The target is a HIT family protein.

Target sequence: MCIFCSIVAREIPSEAVYEDEHVLAFLDIMPSAPGHCVVIPKYHAALFHELPPVSAAALGTALVKVSGALIKAMECSCYNIVNNNGPDAGQEVPHIHFHIIPRKAGDGLGYKFSPQNGEELSKIAARIRKCIE

Starting binder sequence: SLKRKKRALKELEKILEKIKKAFEEGKSAKEIKKLQREFAKLAKKNGVDVNSELVDSIDDKRLPLVLLNFMHALGAYRLELRIEKEEAAQ

Predicted starting complex, target first:
Amino acid sequence: MCIFCSIVAREIPSEAVYEDEHVLAFLDIMPSAPGHCVVIPKYHAALFHELPPVSAAALGTALVKVSGALIKAMECSCYNIVNNNGPDAGQEVPHIHFHIIPRKAGDGLGYKFSPQNGEELSKIAARIRKCIE
Amino acid sequence: SLKRKKRALKELEKILEKIKKAFEEGKSAKEIKKLQREFAKLAKKNGVDVNSELVDSIDDKRLPLVLLNFMHALGAYRLELRIEKEEAAQ
Repeated sequence: MCIFCSIVAREIPSEAVYEDEHVLAFLDIMPSAPGHCVVIPKYHAALFHELPPVSAAALGTALVKVSGALIKAMECSCYNIVNNNGPDAGQEVPHIHFHIIPRKAGDGLGYKFSPQNGEELSKIAARIRKCIE
Repeated sequence: SLKRKKRALKELEKILEKIKKAFEEGKSAKEIKKLQREFAKLAKKNGVDVNSELVDSIDDKRLPLVLLNFMHALGAYRLELRIEKEEAAQ
């Protein structure tokens, strides 16, 4: 059972804020901040890079629309858009989902980012380009 | 301690799997709520933020949203333990 698919099918009620043919956005019932939204493709896939092109295009447009609406409705100017892919990135539900989380100074949310020394950038870039289909 | 937190994580994961299985098997709302209260009680004891009041107040159709919240809370707890382990190793 996929909870997000069940929400799309209206088997589980939700507080939807946006919907089109490919996308549904609704409020998180235990938000990290007031207005915390979840935006999902209706197409069921676990990982973002598995999303078909038509769904990906619709998702990008929806993220813009919902973010713009959220700024106005919550009278905020800052937010994160978070999409976790895979267990090491903190993905707990195997259906693509994006959190839109309003942010304020002092809210206690954050990540530690440390620069790493590694392989030569030109070599890494070449490796990635070879895998782009 | 880190050891106690790891044990708590393991126990919470076991209860979470029971809740998932209960939904899959079509168990009653009463049976599911019992498991969800068990999860919430253990989570609260171990400082895992969940809205335990929601378990008792939410209507039966929205019970899967409580499971969703528990999955998110456990994921956050797992990440916090990983960070603590990395900091302790410095």

All structures and binding effects here are computed predictions that only experiments could confirm.

Swapping in H72D/L74F gave a binder predicted to be stronger than the starting design. Both positions lie in the binder's fourth helix. His72 had only brushed the target, whereas Asp72 hydrogen-bonded to target His99, despite sitting near the like-charged target Asp28. Leu74 had made no consistent contact, and the larger Phe74 reached target Glu92. Binder Asn69 also gained a hydrogen bond to Asp28. Either substitution could have driven the gain, and the pair became the template for the next round.

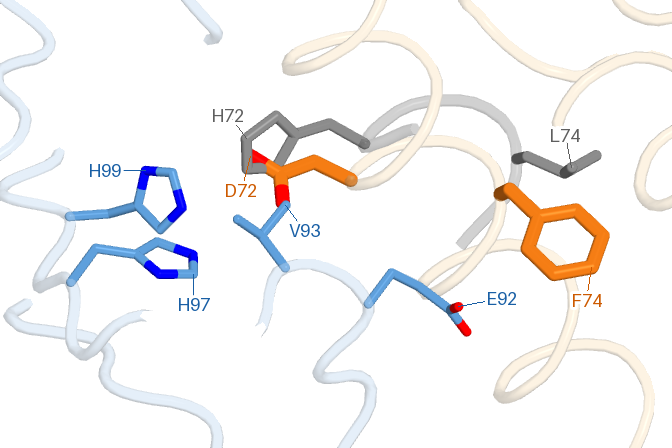
H72D/L74F near target Glu92, Val93, His97 and His99, with old side chains in gray, new ones in orange and target residues in blue. In every panel, a dashed line is a polar contact in that particular model; the text goes by what most predictions agree on, which may be fewer bonds.

Next came L68M/R78N, which tended to worsen predicted binding. In the same helix, Leu68 had nestled against the target's hydrophobic Ile3, Phe4 and Val93, and methionine let go of Val93. Arg78 had formed a salt bridge with target Glu92, which the short, neutral asparagine could not replace. Both losses were plausible costs, and the template stayed as it was.

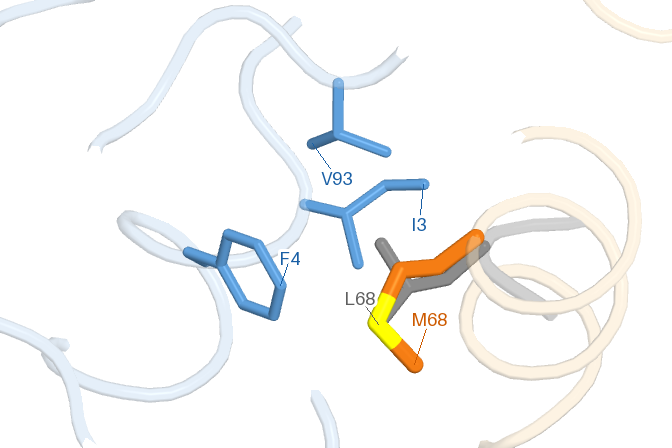
L68M with target Ile3, Phe4 and Val93.

For G75S/L79Y, the direction of predicted binding was downward. Binder Gly75 had lain lightly against target Gly90 and Glu92, and serine added a hydrogen bond to the Gly90 backbone. One helical turn along, however, tyrosine gave up Leu79's contact with target Ala89 and only grazed Asp88. Binder Asn69 lost its hydrogen bond to Asp28, and binder Arg82 its salt bridge to Asp88, suggesting that the bulkier pair disturbed the helix's fit.

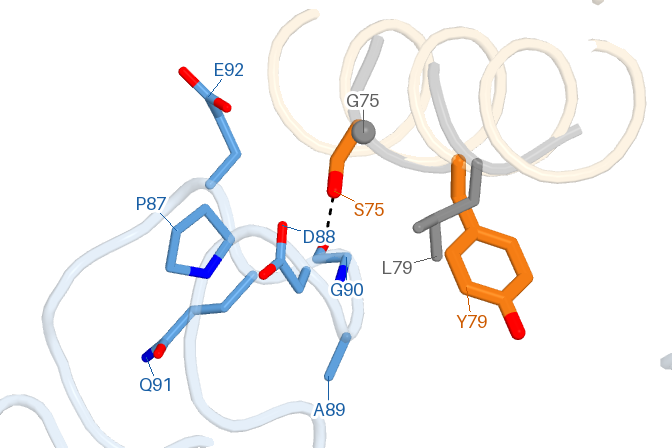
G75S/L79Y beside the target stretch from Pro87 to Glu92.

With N69P/R78K, predicted binding came out far weaker than for the template. Lys78 preserved the salt bridge to target Glu92. Pro69 still touched target Met30 but could not make asparagine's hydrogen bond to Asp28, and binder Pro64, Leu67 and Leu68 all lost hold of target Ile3. Proline lacks a backbone NH and tends to distort helices, so it was the likelier culprit.

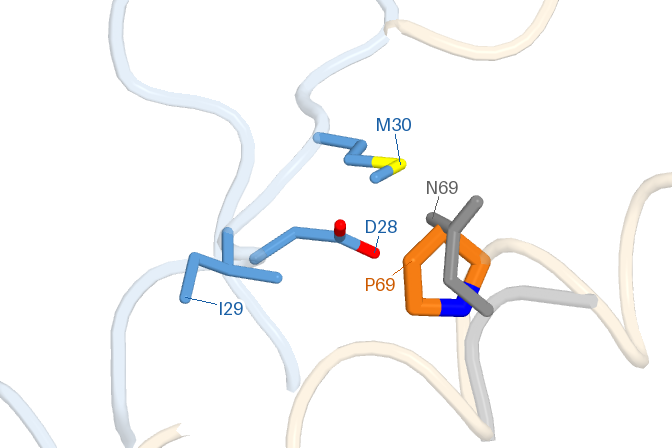
N69P with target Asp28, Ile29 and Met30.

Predicted affinity following I58E/N69F turned out much lower, and the binder could no longer be placed reliably on the target. In the template, Ile58 sat in a binder loop just within reach of target Ile29, while Asn69 engaged Asp28 and Met30. A charge beside the greasy Ile29 and a ring unable to hydrogen-bond to Asp28 were both possible liabilities.

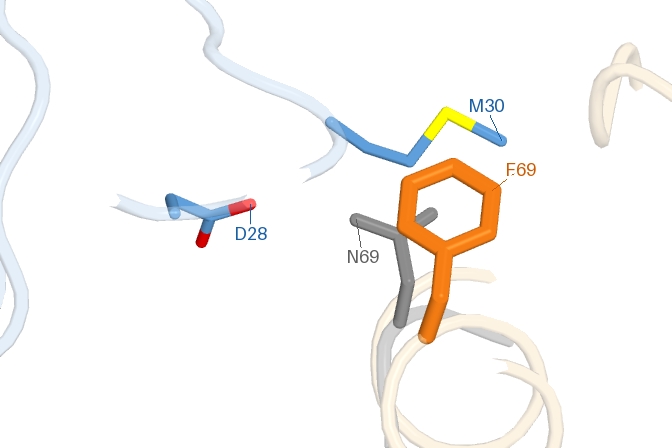
N69F with target Asp28 and Met30.

P64K/M71L likely made the binder far looser than the template, and again no trustworthy arrangement emerged. Pro64, early in the fourth helix, had rested against target Ile3 and Ile12, and Met71 against target Glu92 and Val93. Lysine may have suited the isoleucines poorly, or branched leucine may have lacked methionine's reach.

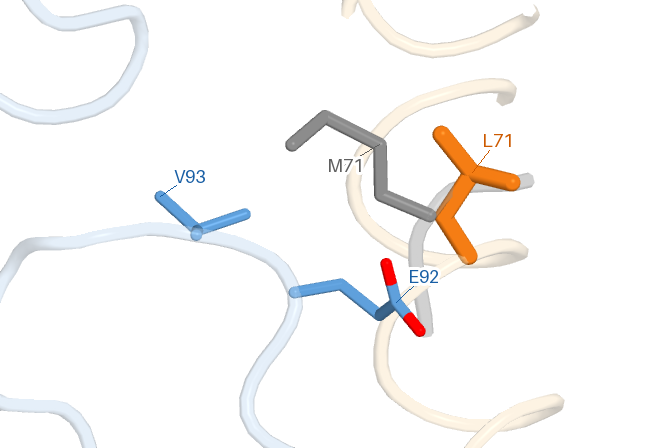
M71L with target Glu92 and Val93.

Swapping in D72L/R82A left a much weaker binder in the prediction, with its position on the target uncertain. Leucine could not supply Asp72's hydrogen bond to target His99, and alanine could not supply Arg82's salt bridge to target Asp88. Removing these polar anchors together probably outweighed any relief from taking a negative charge away from target Asp28.

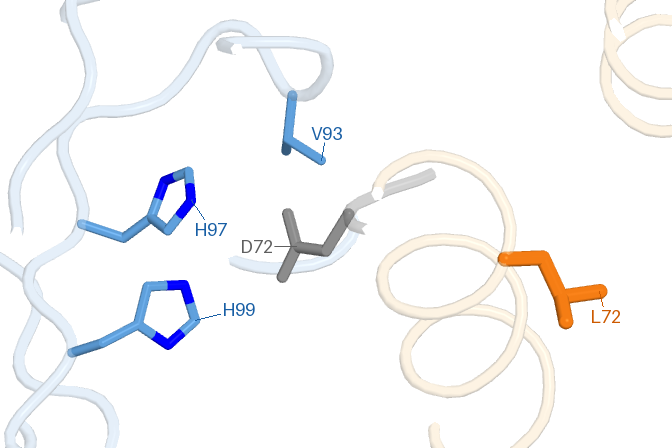
D72L, with the variant laid onto the earlier design's pose, near target Val93, His97 and His99.

The next round tried F70T/L79Q, which tended to reduce computed binding. Binder Phe70 had skimmed target Met30, and the smaller threonine made no lasting contact. Gln79 kept leucine's contact with target Ala89 and added a hydrogen bond to the Asp88 backbone, but binder Pro64 slipped off target Ile3. The extra hydrogen bond apparently did not make up for the lost nonpolar contact.

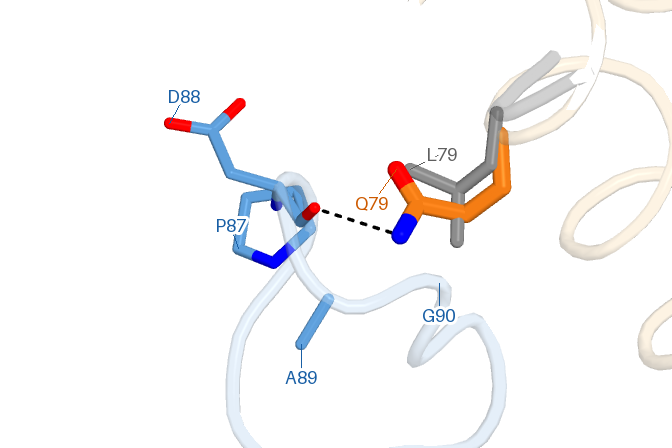
L79Q with target Pro87, Asp88, Ala89 and Gly90.

For V66T/L67M/E87D, predicted binding moved downward. Thr66 touched target Met30 as valine had, but Met67 barely reached target Ile3, which leucine had covered. Shortening binder Glu87 to aspartate kept the charge yet broke the salt bridge to target Lys112. The surroundings shifted too: binder Ile58 and Arg62 gained contacts with target Ile29, and Arg62 with Glu15, while binder Asn51, Leu54 and Pro64 lost theirs with Met30, Ile29 and Ile3, respectively.

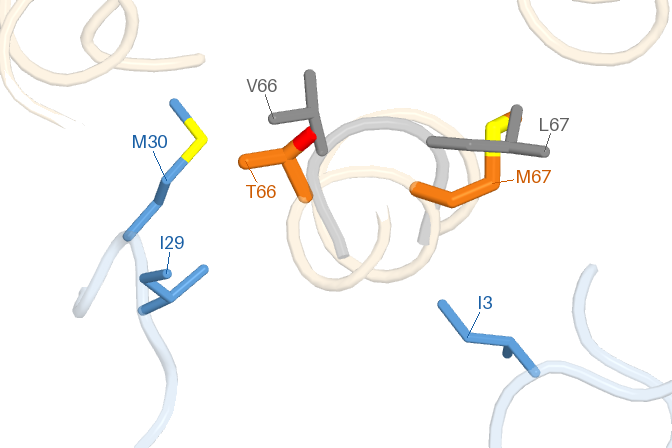
V66T/L67M with target Ile3, Ile29 and Met30.

With R78K/L79V, modelled binding came out stronger than for the template. Lysine maintained the salt bridge to target Glu92. Valine traded leucine's firmer contact with target Ala89 for a light touch across Asp88, Ala89 and Gly90. A smaller side chain may have let the helix settle more comfortably there, though the contacts offered no clear explanation. Both substitutions were carried forward in the new template.

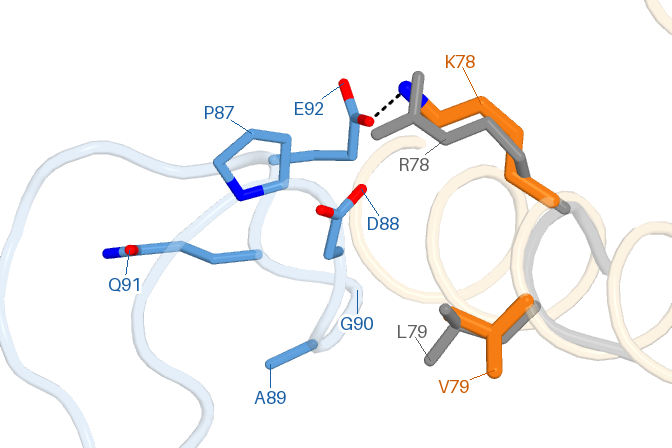
R78K/L79V along the target stretch from Pro87 to Glu92.

Computed affinity following R62E/N69F turned out lower. Binder position 62 stayed against target Pro13 despite the charge reversal, and Phe69 touched target Met30 as asparagine had, but the neighbouring binder Phe70 lost Met30. The new ring may have competed for that methionine. Glu62 also put a negative charge in the vicinity of target Glu15, another possible cost.

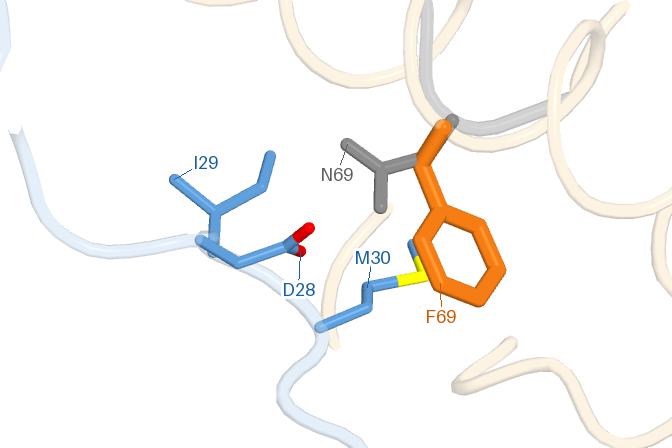
N69F with target Asp28, Ile29 and Met30.

I58Y/G75Y likely made the binder much looser than the template, and the modelling settled on no dependable binding mode. Binder Ile58 had made only glancing contact with target Ile29, as had binder Gly75 with target Gly90 and Glu92. Glycine lets a helix approach a surface closely, so a tyrosine ring at 75 may simply have had no room.

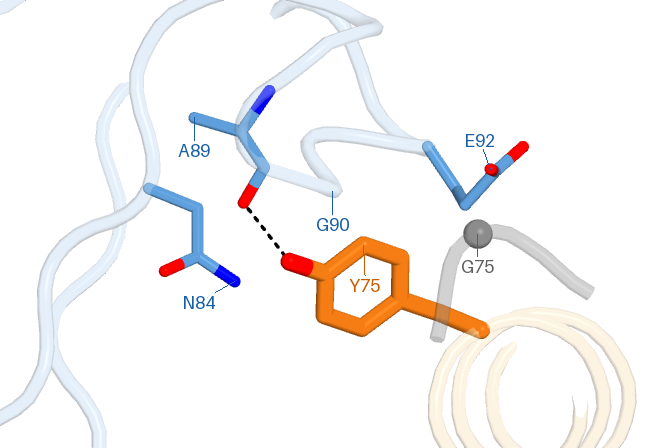
G75Y with target Asn84, Ala89, Gly90 and Glu92.

Swapping in I58Y/F70L/A76L produced a binder expected to be weaker. Tyr58 lay against target Ile29 and hydrogen-bonded to its backbone, but binder Leu54 lost Ile29 and binder Asn51 lost Met30. Leu70 also dropped phenylalanine's contact with Met30, while Leu76, replacing an alanine near target Gly90, only brushed Gly90 and Asn84. Tyrosine at 58 was thus compatible with a defined complex, which cast more suspicion on G75Y in the previous round.

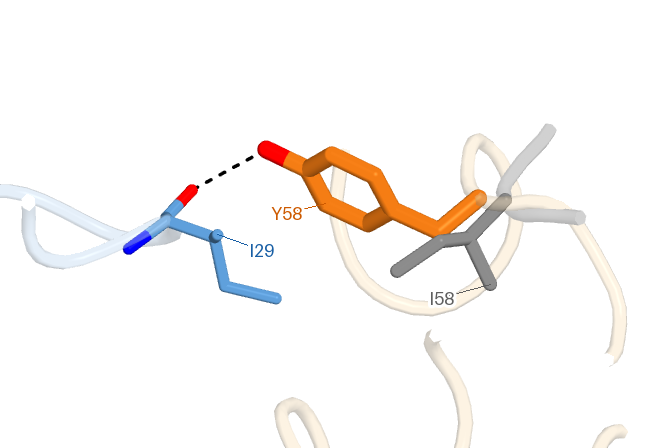
I58Y with target Ile29.

Then came L54V/P64I/K78N, which tended to worsen predicted binding sharply and left the binder's placement unresolved. Leu54, in the binder's third helix, had covered target Ile29 and Met30, Pro64 had met target Ile3 and Ile12, and Lys78 had paired with target Glu92. Asparagine again removed the charge at 78. This was also another steep drop involving Pro64, hinting that its compact ring mattered beyond being nonpolar.

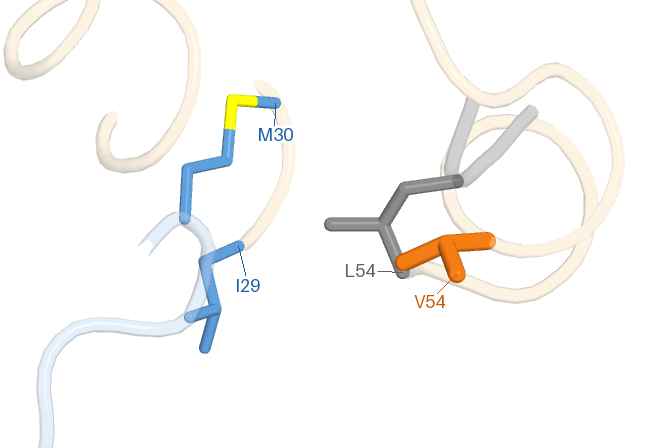
L54V, with the variant laid onto the earlier design's pose, near target Ile29 and Met30.

For N51S/L54V/V55I, the predicted direction was upward. Ser51, in a binder loop, touched target Met30 as asparagine had. Val54 made lighter contact with target Ile29 and Met30 than leucine, and position 55, also in the third helix, had no persistent target contact before or after. These contacts did not explain the gain, but L54V was evidently tolerable here, pointing to its partners in the previous round's drop. All three substitutions joined the template.

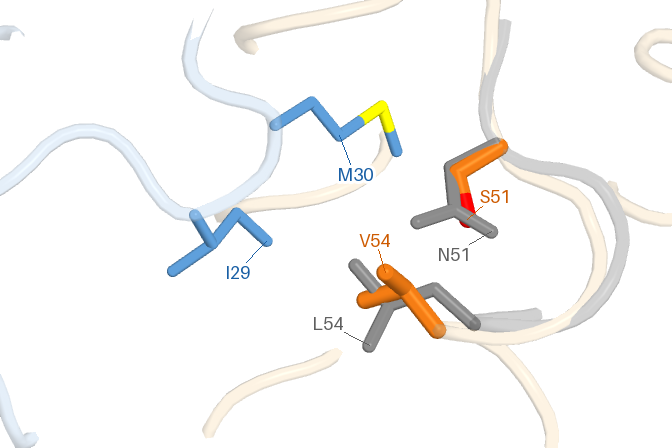
N51S/L54V with target Ile29 and Met30.

With L68T/I83R, predicted binding came out about equal to the template's. Threonine, though smaller and more polar than leucine, still met target Ile3, Phe4 and Val93, perhaps through its methyl group. Binder position 83 stayed clear of the target as either isoleucine or arginine. The interface seemed to accommodate both substitutions, but neither was kept.

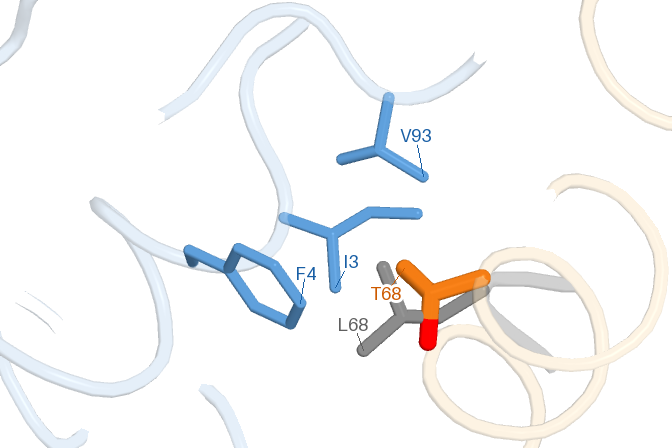
L68T with target Ile3, Phe4 and Val93.

Modelled affinity following L67A/E87Q turned out lower. Alanine was too short to do more than graze target Ile3, and neutral Gln87 lost the binder's salt bridge to target Lys112. Binder Met71 also came away from target Glu92. As with the earlier methionine and aspartate at these positions, both contacts suffered together, so their costs could not be separated.

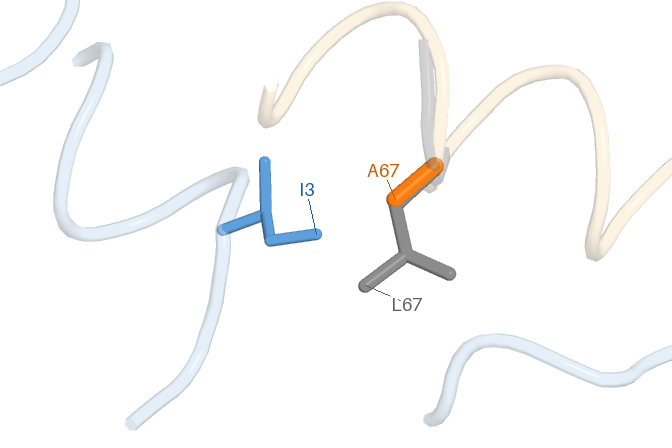
L67A with target Ile3.

F70L/G75R likely made the binder looser than the template. Leu70 again failed to hold target Met30, although binder Val50 picked up a contact there. Arg75 pressed against target Gly90 and Glu92 more than glycine had, but binder Asp72 lost its hydrogen bonds to target His97 and His99, and binder Arg82 its salt bridge to Asp88. As with serine, a side chain at 75 may have pushed the helix away from its polar partners.

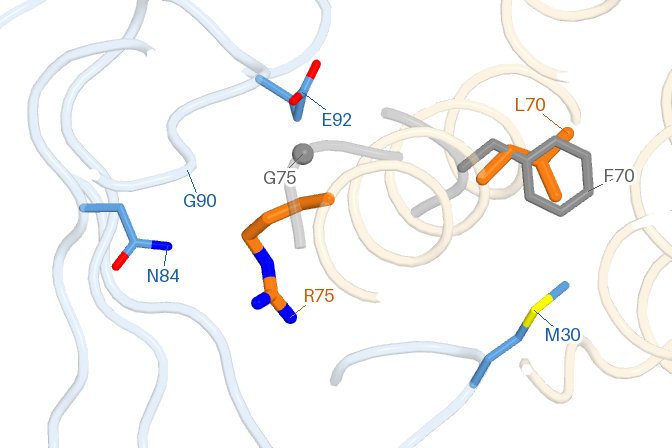
F70L/G75R with target Met30, Asn84, Gly90 and Glu92.

The best design overall combined N51S/L54V/V55I/H72D/L74F/R78K/L79V. It was predicted to bind far better than the starting design, with a confidently modelled interface.

Final binder sequence: SLKRKKRALKELEKILEKIKKAFEEGKSAKEIKKLQREFAKLAKKNGVDVSSEVIDSIDDKRLPLVLLNFMDAFGAYKVELRIEKEEAAQ

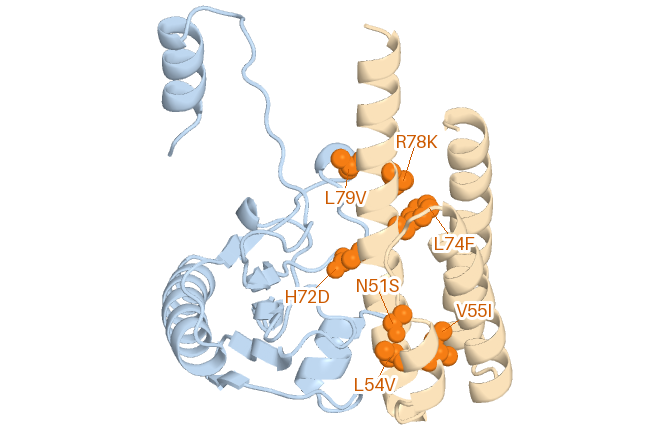
The whole final complex, with the target in pale blue, the binder in pale orange and side chains that differ from the start as orange spheres.

For this target, the predictions favor a long binder helix that combines nonpolar coverage with well-placed polar anchors, although substitutions always came in groups and each position's preference remains an inference. Binder Pro64, Leu65, Leu67 and Leu68 covered the patch formed by target Ile3, Phe4, Ile7, Ile12, Ile29 and Val93, with threonine also acceptable at 68. Binder Ser51, Val66, Asn69 and Phe70 surrounded target Met30, while Met71 and Phe74 lay against target Glu92.

Among the polar positions, the predictions favor asparagine at binder 69 for target Asp28, and aspartate at 72 for target His97 and His99. They favor positive side chains at 62, 78 and 82, facing target Glu15, Glu92 and Asp88, and a full-length glutamate at 87 to reach target Lys112. Where the helix passes target Asp88 to Gly90, they lean toward small residues, namely Gly75, Ala76 and Val79.

The changes to avoid, on these predictions, are adding bulk at that close approach, replacing Pro64, putting proline or phenylalanine at 69, shrinking Phe70 and neutralizing the salt bridges. A new hydrogen bond was no guarantee of better predicted binding when established contacts were lost elsewhere.